# A Nanobody on the Helix and Strands of HypA

The binder covered a patch of HypA where a helix lay beside β-strands, presenting aromatic, aliphatic and charged side chains along with exposed backbone. The target was hydrogenase maturation factor HypA from a Chloroflexota bacterium, and the binder was a 118-residue nanobody. All structures and binding effects described here were computed rather than measured.

Target sequence: MHELGIAQEMLKVALEYATKNNASHITQFSVAMSAAADESEESLKFHFEHVTRGTIAEGARVDITRVPVPVKCLECGNDFEWTPELIACPKCASPRIRALPQDEFKLTSIEVE

Starting nanobody: QVQLVETGGGLVQPGGSLKLSCAASGSNFKDLSMGWYRQAPGKQRELVATMLDNGFIISEDSVKGRFTISRDNAKNTVYLQMNSLKPEDTAVYYCNAWNVDSGGGDYWGQGTQVTVSS

Numbering runs sequentially along each chain, without an antibody scheme, and every substitution was in the binder. At the start, the binder's CDR2 residues Ile57 and Ser59 paired backbone to backbone with the target strand at Thr108, Ile110 and Val112. Binder Leu52, Phe56 and Ile58 lay against Tyr17 of the target helix. This design was the first running best.

## Round 1: p.Leu52Phe, p.Phe56Val and p.Ser59Phe

These CDR2 substitutions decreased predicted affinity. Binder Phe56 had bridged target Tyr17 and strand residues Leu107 to Ile110, a span that valine may have been too short to cover. The variant had no reliable pose, so this remained an inference, and either new phenylalanine could have contributed.

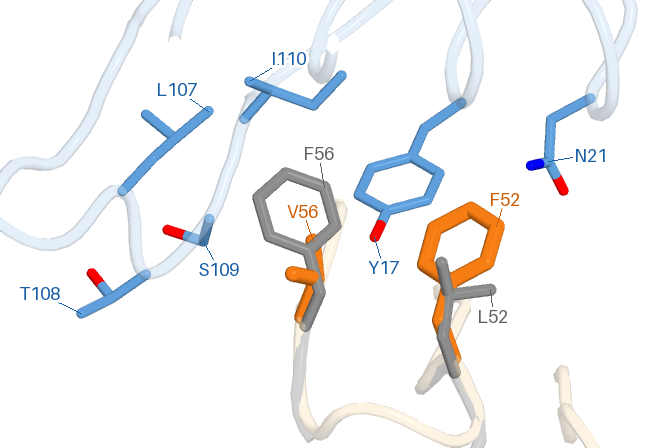
p.Phe56Val and p.Leu52Phe overlaid on the earlier pose near target Tyr17 and Leu107 to Ile110, with old side chains gray, new ones orange and target residues blue. In every panel, a dashed line is a polar contact in that particular model; only those that persist from model to model count as bonds in the text.

## Round 2: p.Ile57Met

Methionine at CDR2 position 57 was predicted to be harmless but no improvement, and was not kept. Like isoleucine, it hydrogen-bonded through its backbone to target Thr108 and Ile110 and rested on Ser109. A position that worked mainly through its backbone could apparently accept some side-chain variation.

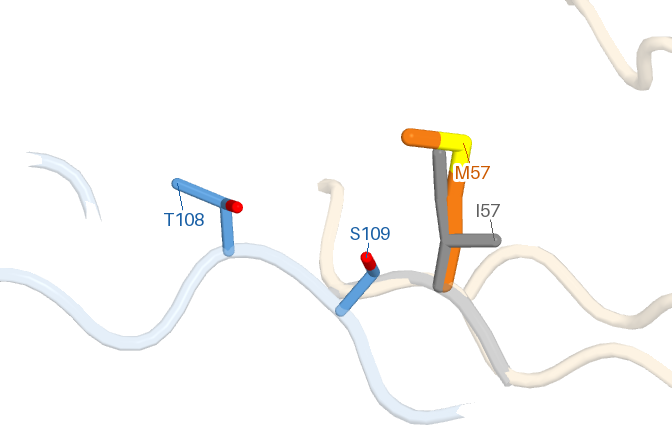
p.Ile57Met beside target Thr108 and Ser109.

## Round 3: p.Met34Val and p.Phe56Ile

This CDR1 and CDR2 pair scored below the running best, with no dependable pose. Binder Met34 had made no steady target contact. Isoleucine at 56 stayed hydrophobic, but its branch next to the backbone may have fitted poorly between the target's helix and strand.

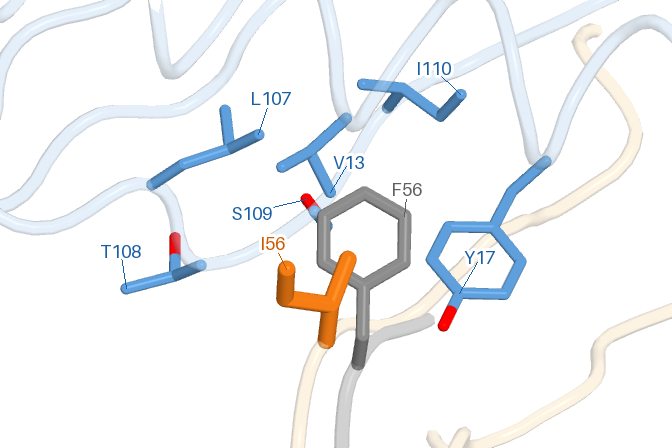
p.Phe56Ile near target Val13, Tyr17 and Leu107 to Ile110.

## Round 4: p.Thr50Leu and p.Ser59Thr

By the model, these CDR2 substitutions made the nanobody less likely to bind. Binder Thr50 had only grazed target Asn21, while Ser59 had paired with the backbone of Ile110 and Val112. Threonine could in principle do the same, and the uncertain pose left the loss unexplained.

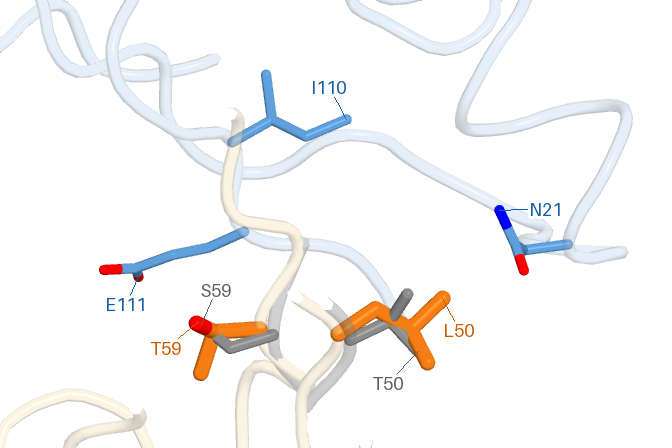
p.Ser59Thr and p.Thr50Leu with target Asn21, Ile110 and Glu111.

## Round 5: p.Ile57Pro, p.Ile58Leu and p.Ser59Val

Replacing this stretch of CDR2 was expected to hurt. All of it had lain along the target strand, and the variant could not be placed with confidence. Proline lacks the backbone NH used in strand pairing, making it a plausible cause, though not an isolated one.

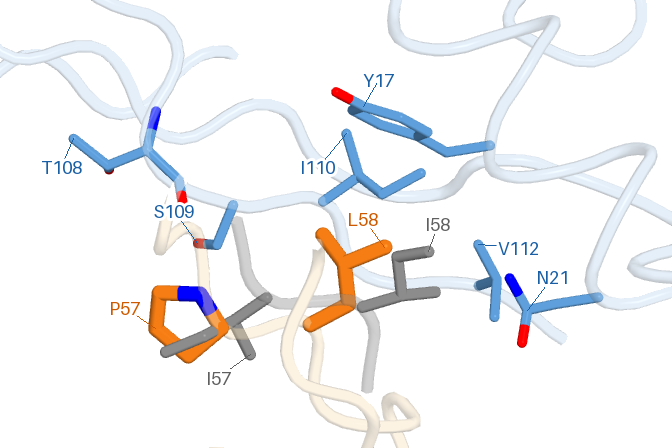
p.Ile58Leu and p.Ile57Pro overlaid on the earlier pose near target Tyr17, Ser109, Ile110 and Val112.

## Round 6: p.Met34Val, p.Leu52Thr and p.Phe56Leu

Predicted affinity stayed about level, and the starting design remained the running best. The pose was uncertain, so it was unclear whether the smaller binder residues at 52 and 56 still reached target Tyr17. Round 3 had shared p.Met34Val and fared worse, suggesting that leucine suited position 56 better than isoleucine, or that Thr52 compensated.

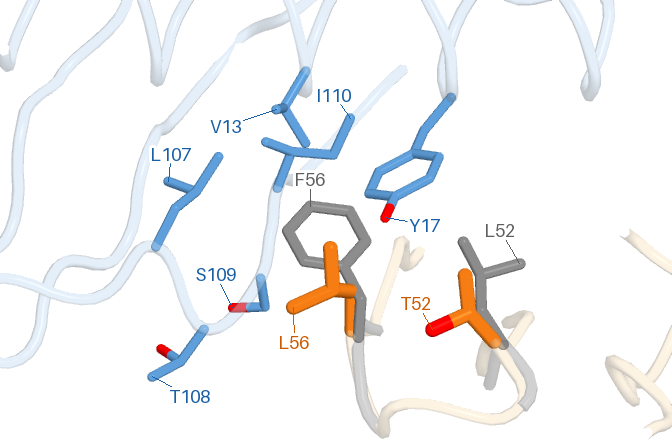
p.Phe56Leu and p.Leu52Thr overlaid on the earlier pose near target Tyr17 and Leu107 to Ile110.

## Round 7: p.Ile57Val, p.Ser59Arg and p.Gly105Leu

Predicted affinity increased, and these substitutions entered the running best. Binder Arg59 kept the backbone pairing of serine, while its long, positive side chain lay against target Glu111 and formed a salt bridge with it. Binder Val57 retained the contacts of isoleucine, and CDR3 position 105 had no steady contact before or after. The salt bridge was the most visible explanation, although arginine was not tested alone.

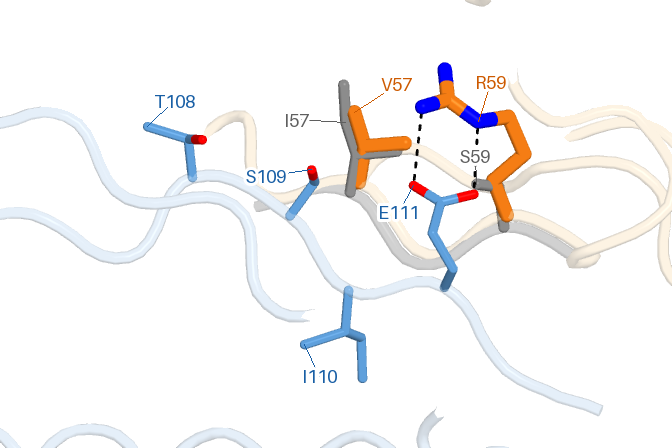
p.Ser59Arg and p.Ile57Val along target Thr108 to Glu111.

## Round 8: p.Leu52His, p.Asn54Ala and p.Arg59Asn

This CDR2 variant scored far below the running best and had no trustworthy pose. Asparagine at 59 could not supply a charge for target Glu111. Binder Leu52 had leaned on target Tyr17 and Asn54 had hydrogen-bonded to it, so the helix contacts may have suffered too.

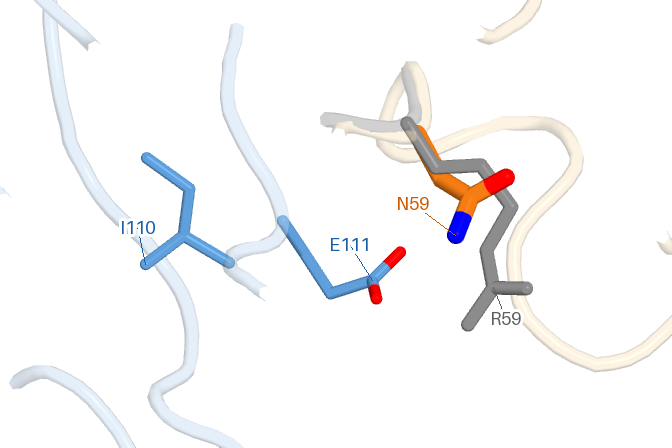
p.Arg59Asn overlaid on the earlier pose near target Ile110 and Glu111.

## Round 9: p.Val57Phe and p.Ile58Tyr

These CDR2 aromatics were predicted to be very harmful. Binder Val57 had rested on target Ser109, and Ile58 had nestled among Tyr17, Ile110 and Val112. Larger rings may have crowded the paired strands apart, but no reliable pose emerged to show it.

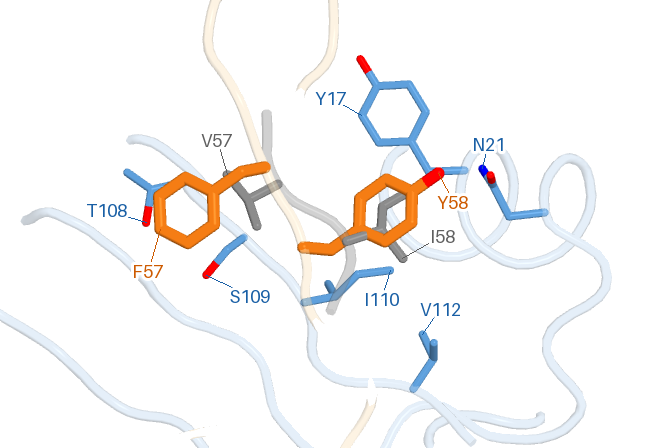
p.Ile58Tyr and p.Val57Phe overlaid on the earlier pose near target Tyr17, Ser109, Ile110 and Val112.

## Round 10: p.Leu52Thr, p.Phe56Leu and p.Val100Leu

Together these were predicted to be helpful, and they were carried forward. In CDR3, binder Val100 had made no steady contact, whereas the longer leucine reached target Tyr17 and Lys20. Binder Thr52 still touched Tyr17, Leu56 kept the contacts of phenylalanine except for Ile110, and framework Asp61 now met target Glu111. The same CDR2 pair had appeared in the neutral round 6, which pointed toward Leu100, though the designs also differed elsewhere.

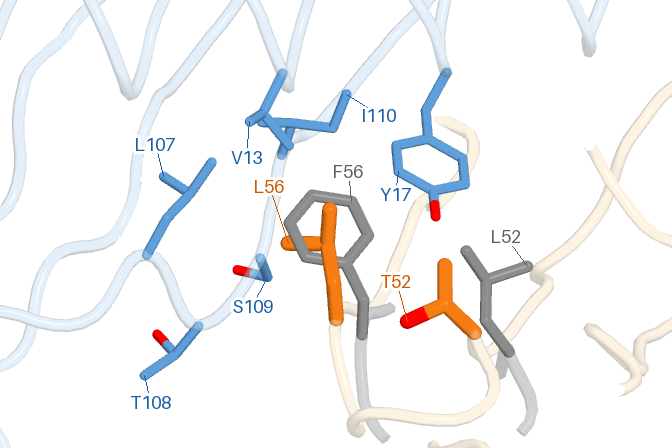
p.Phe56Leu and p.Leu52Thr near target Val13, Tyr17 and Leu107 to Ile110.

## Round 11: p.Asn54Asp, p.Leu56Asn and p.Trp98Tyr

The model rated this variant far less likely to bind and could not settle its pose. Binder Asn54 had by then only brushed target Lys106, while CDR3 Trp98 had covered Tyr17 and Lys20. Polar asparagine at 56 probably suited the surface around target Tyr17 and Leu107 poorly, although the effects could not be separated.

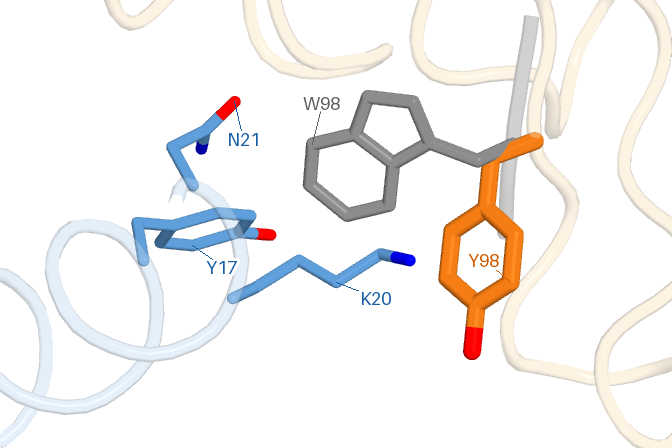
p.Trp98Tyr overlaid on the earlier pose near target Tyr17, Lys20 and Asn21.

## Round 12: p.Val57Ile, p.Arg59Ser and p.Trp98Phe

Predicted affinity decreased sharply, and no dependable pose remained. Binder positions 57 and 59 had returned to their starting residues, giving up the arginine that paired with target Glu111. The smaller ring at 98, facing target Tyr17 and Lys20, was another possible cause.

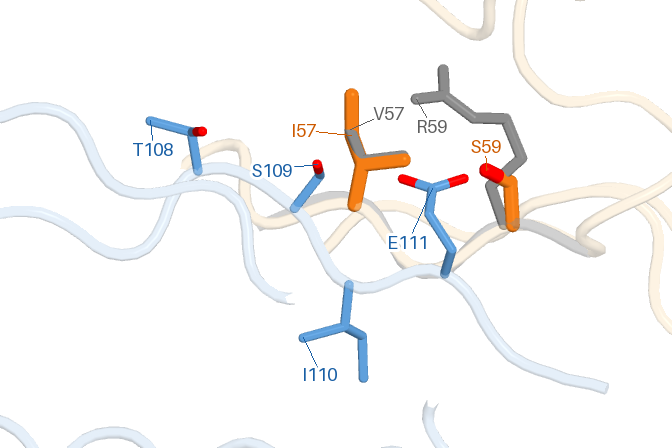
p.Arg59Ser and p.Val57Ile overlaid on the earlier pose along target Thr108 to Glu111.

## Round 13: p.Trp98Phe

On its own, this CDR3 substitution scored above the running best and was kept. Phenylalanine touched target Tyr17 and Lys20 as tryptophan had, while binder Leu56 lost contact with Tyr17, so the contacts did not explain the gain. The result did implicate the reversions at 57 and 59 in round 12.

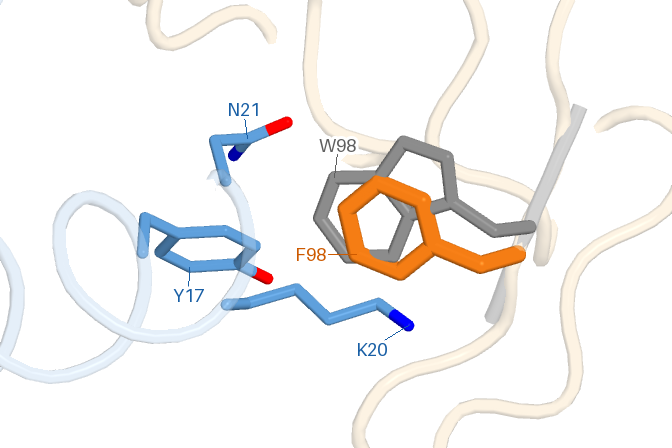
p.Trp98Phe beside target Tyr17, Lys20 and Asn21.

## Round 14: p.Leu56Ala, p.Val57Ile and p.Arg59Ser

This CDR2 combination was expected to hurt badly, and its pose was uncertain. It repeated the reversions of round 12, again removing the charge opposite target Glu111. Alanine also offered little to fill the space that binder Leu56 had occupied against target Leu107, Thr108 and Ser109.

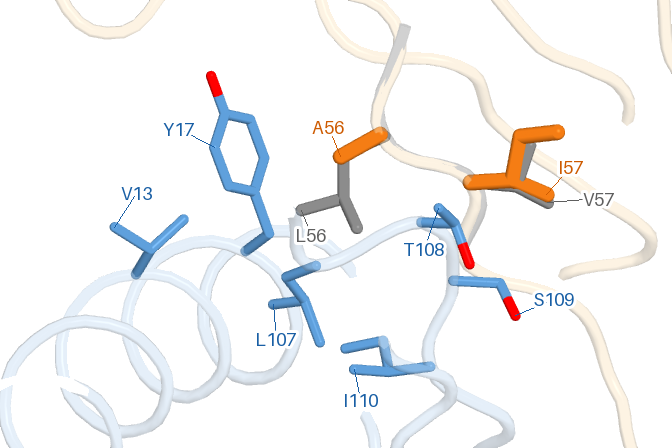
p.Leu56Ala and p.Val57Ile overlaid on the earlier pose near target Tyr17 and Leu107 to Ile110.

## Round 15: p.Asn54Asp and p.Asp101Gly

The pair made binding more likely, by the model, and joined the running best. Binder position 54 still only skimmed target Lys106, and CDR3 position 101 had no steady contact either way. Elsewhere, binder Leu56 regained target Tyr17, while binder Gly104 lost a backbone hydrogen bond to Lys20. The loops may have adjusted slightly, but the contacts gave no clear explanation.

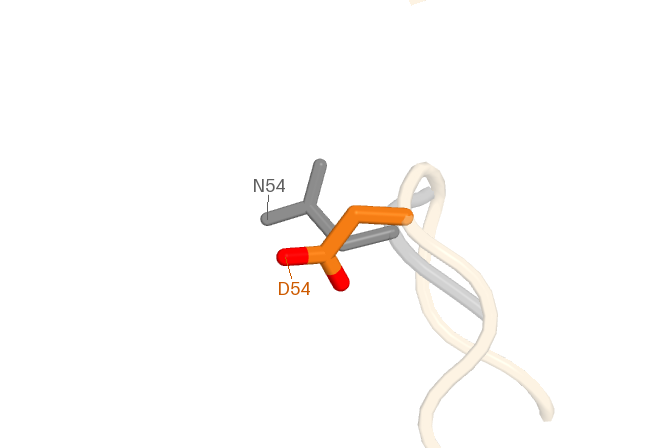
p.Asn54Asp, with no target residue close enough to be drawn.

## Round 16: p.Thr52Ser, p.Val57Gln and p.Phe98Leu

A large decrease in predicted affinity followed. Binder Gln57 preserved the strand pairing, and Ser33, Thr50, Met51 and Ser52 all gained hydrogen bonds to target Tyr17. However, binder Leu98 left Tyr17 and scarcely reached Lys20. Salt bridges also vanished between binder Asp106 and target Lys20, and between binder Asp61 and target Arg61. The new hydrogen bonds apparently could not replace the aromatic packing and charge pairs.

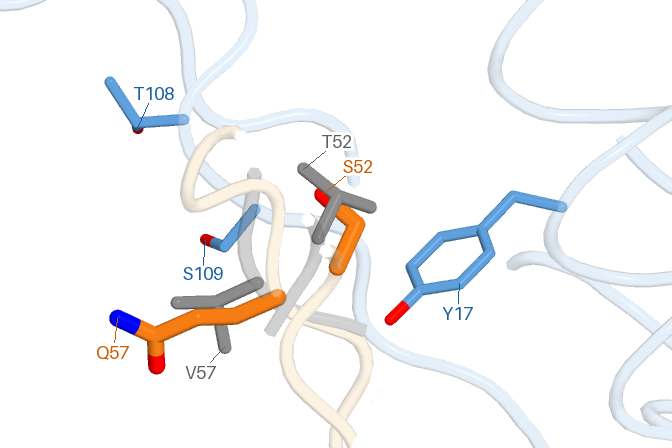
p.Val57Gln and p.Thr52Ser near target Tyr17, Thr108 and Ser109.

## Round 17: p.Leu56Ile, p.Arg59Ser and p.Phe98Tyr

This variant scored below the running best. Binder Ile56 touched only target Leu107, losing Tyr17, Thr108 and Ser109, which fitted the suspicion from round 3 about its shape. Binder Ser59 kept the backbone pairing but lost the salt bridge to target Glu111, which paired with binder Lys64 instead. Binder Tyr98 kept the packing of phenylalanine and added a hydrogen bond to target Asn21, seemingly too little to compensate.

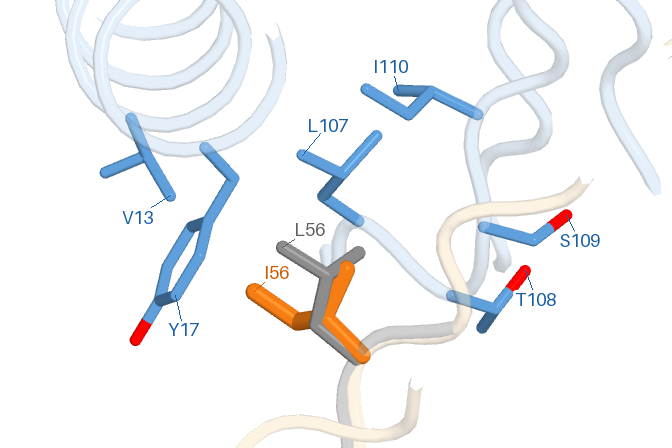
p.Leu56Ile near target Val13, Tyr17 and Leu107 to Ile110.

## The final design

The best design overall came from round 15, and it scored far above the start with a confidently predicted interface. It carried p.Leu52Thr, p.Asn54Asp, p.Phe56Leu, p.Ile57Val, p.Ser59Arg, p.Trp98Phe, p.Val100Leu, p.Asp101Gly and p.Gly105Leu.

Final nanobody: QVQLVETGGGLVQPGGSLKLSCAASGSNFKDLSMGWYRQAPGKQRELVATMTDDGLVIREDSVKGRFTISRDNAKNTVYLQMNSLKPEDTAVYYCNAFNLGSGGLDYWGQGTQVTVSS

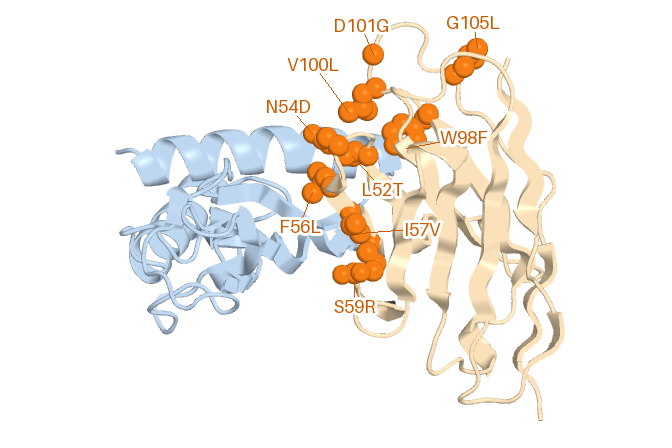
The whole final complex, with the target pale blue, the binder pale orange and side chains that differ from the start as orange spheres.

## What the predictions favored

Along the target strand, the predictions favored backbone pairing through binder positions 57, 59 and 61. A modest aliphatic residue suited 57, isoleucine at 58 filled the space among target Tyr17, Ile110 and Val112, and arginine at 59 complemented Glu111. Binder framework Asp61 and Lys64 added polar contacts with target Thr27, Gln28 and Arg61.

On the helix, they favored surrounding target Tyr17 with binder Thr52, Leu56, Phe98 and Leu100. The last two also lay against target Lys20, whose charge was met by binder Asp106, while framework Tyr37 and Leu47 contacted target Asn21. Only phenylalanine at 98 was shown to help the prediction in isolation.

The predictions disfavored variants with proline at 57, aromatics at 57 and 58, leucine at 98, or a tiny, polar or β-branched residue at 56. Every variant that gave up Arg59 also fared worse. These substitutions always came with others, so each was a warning rather than an established cause.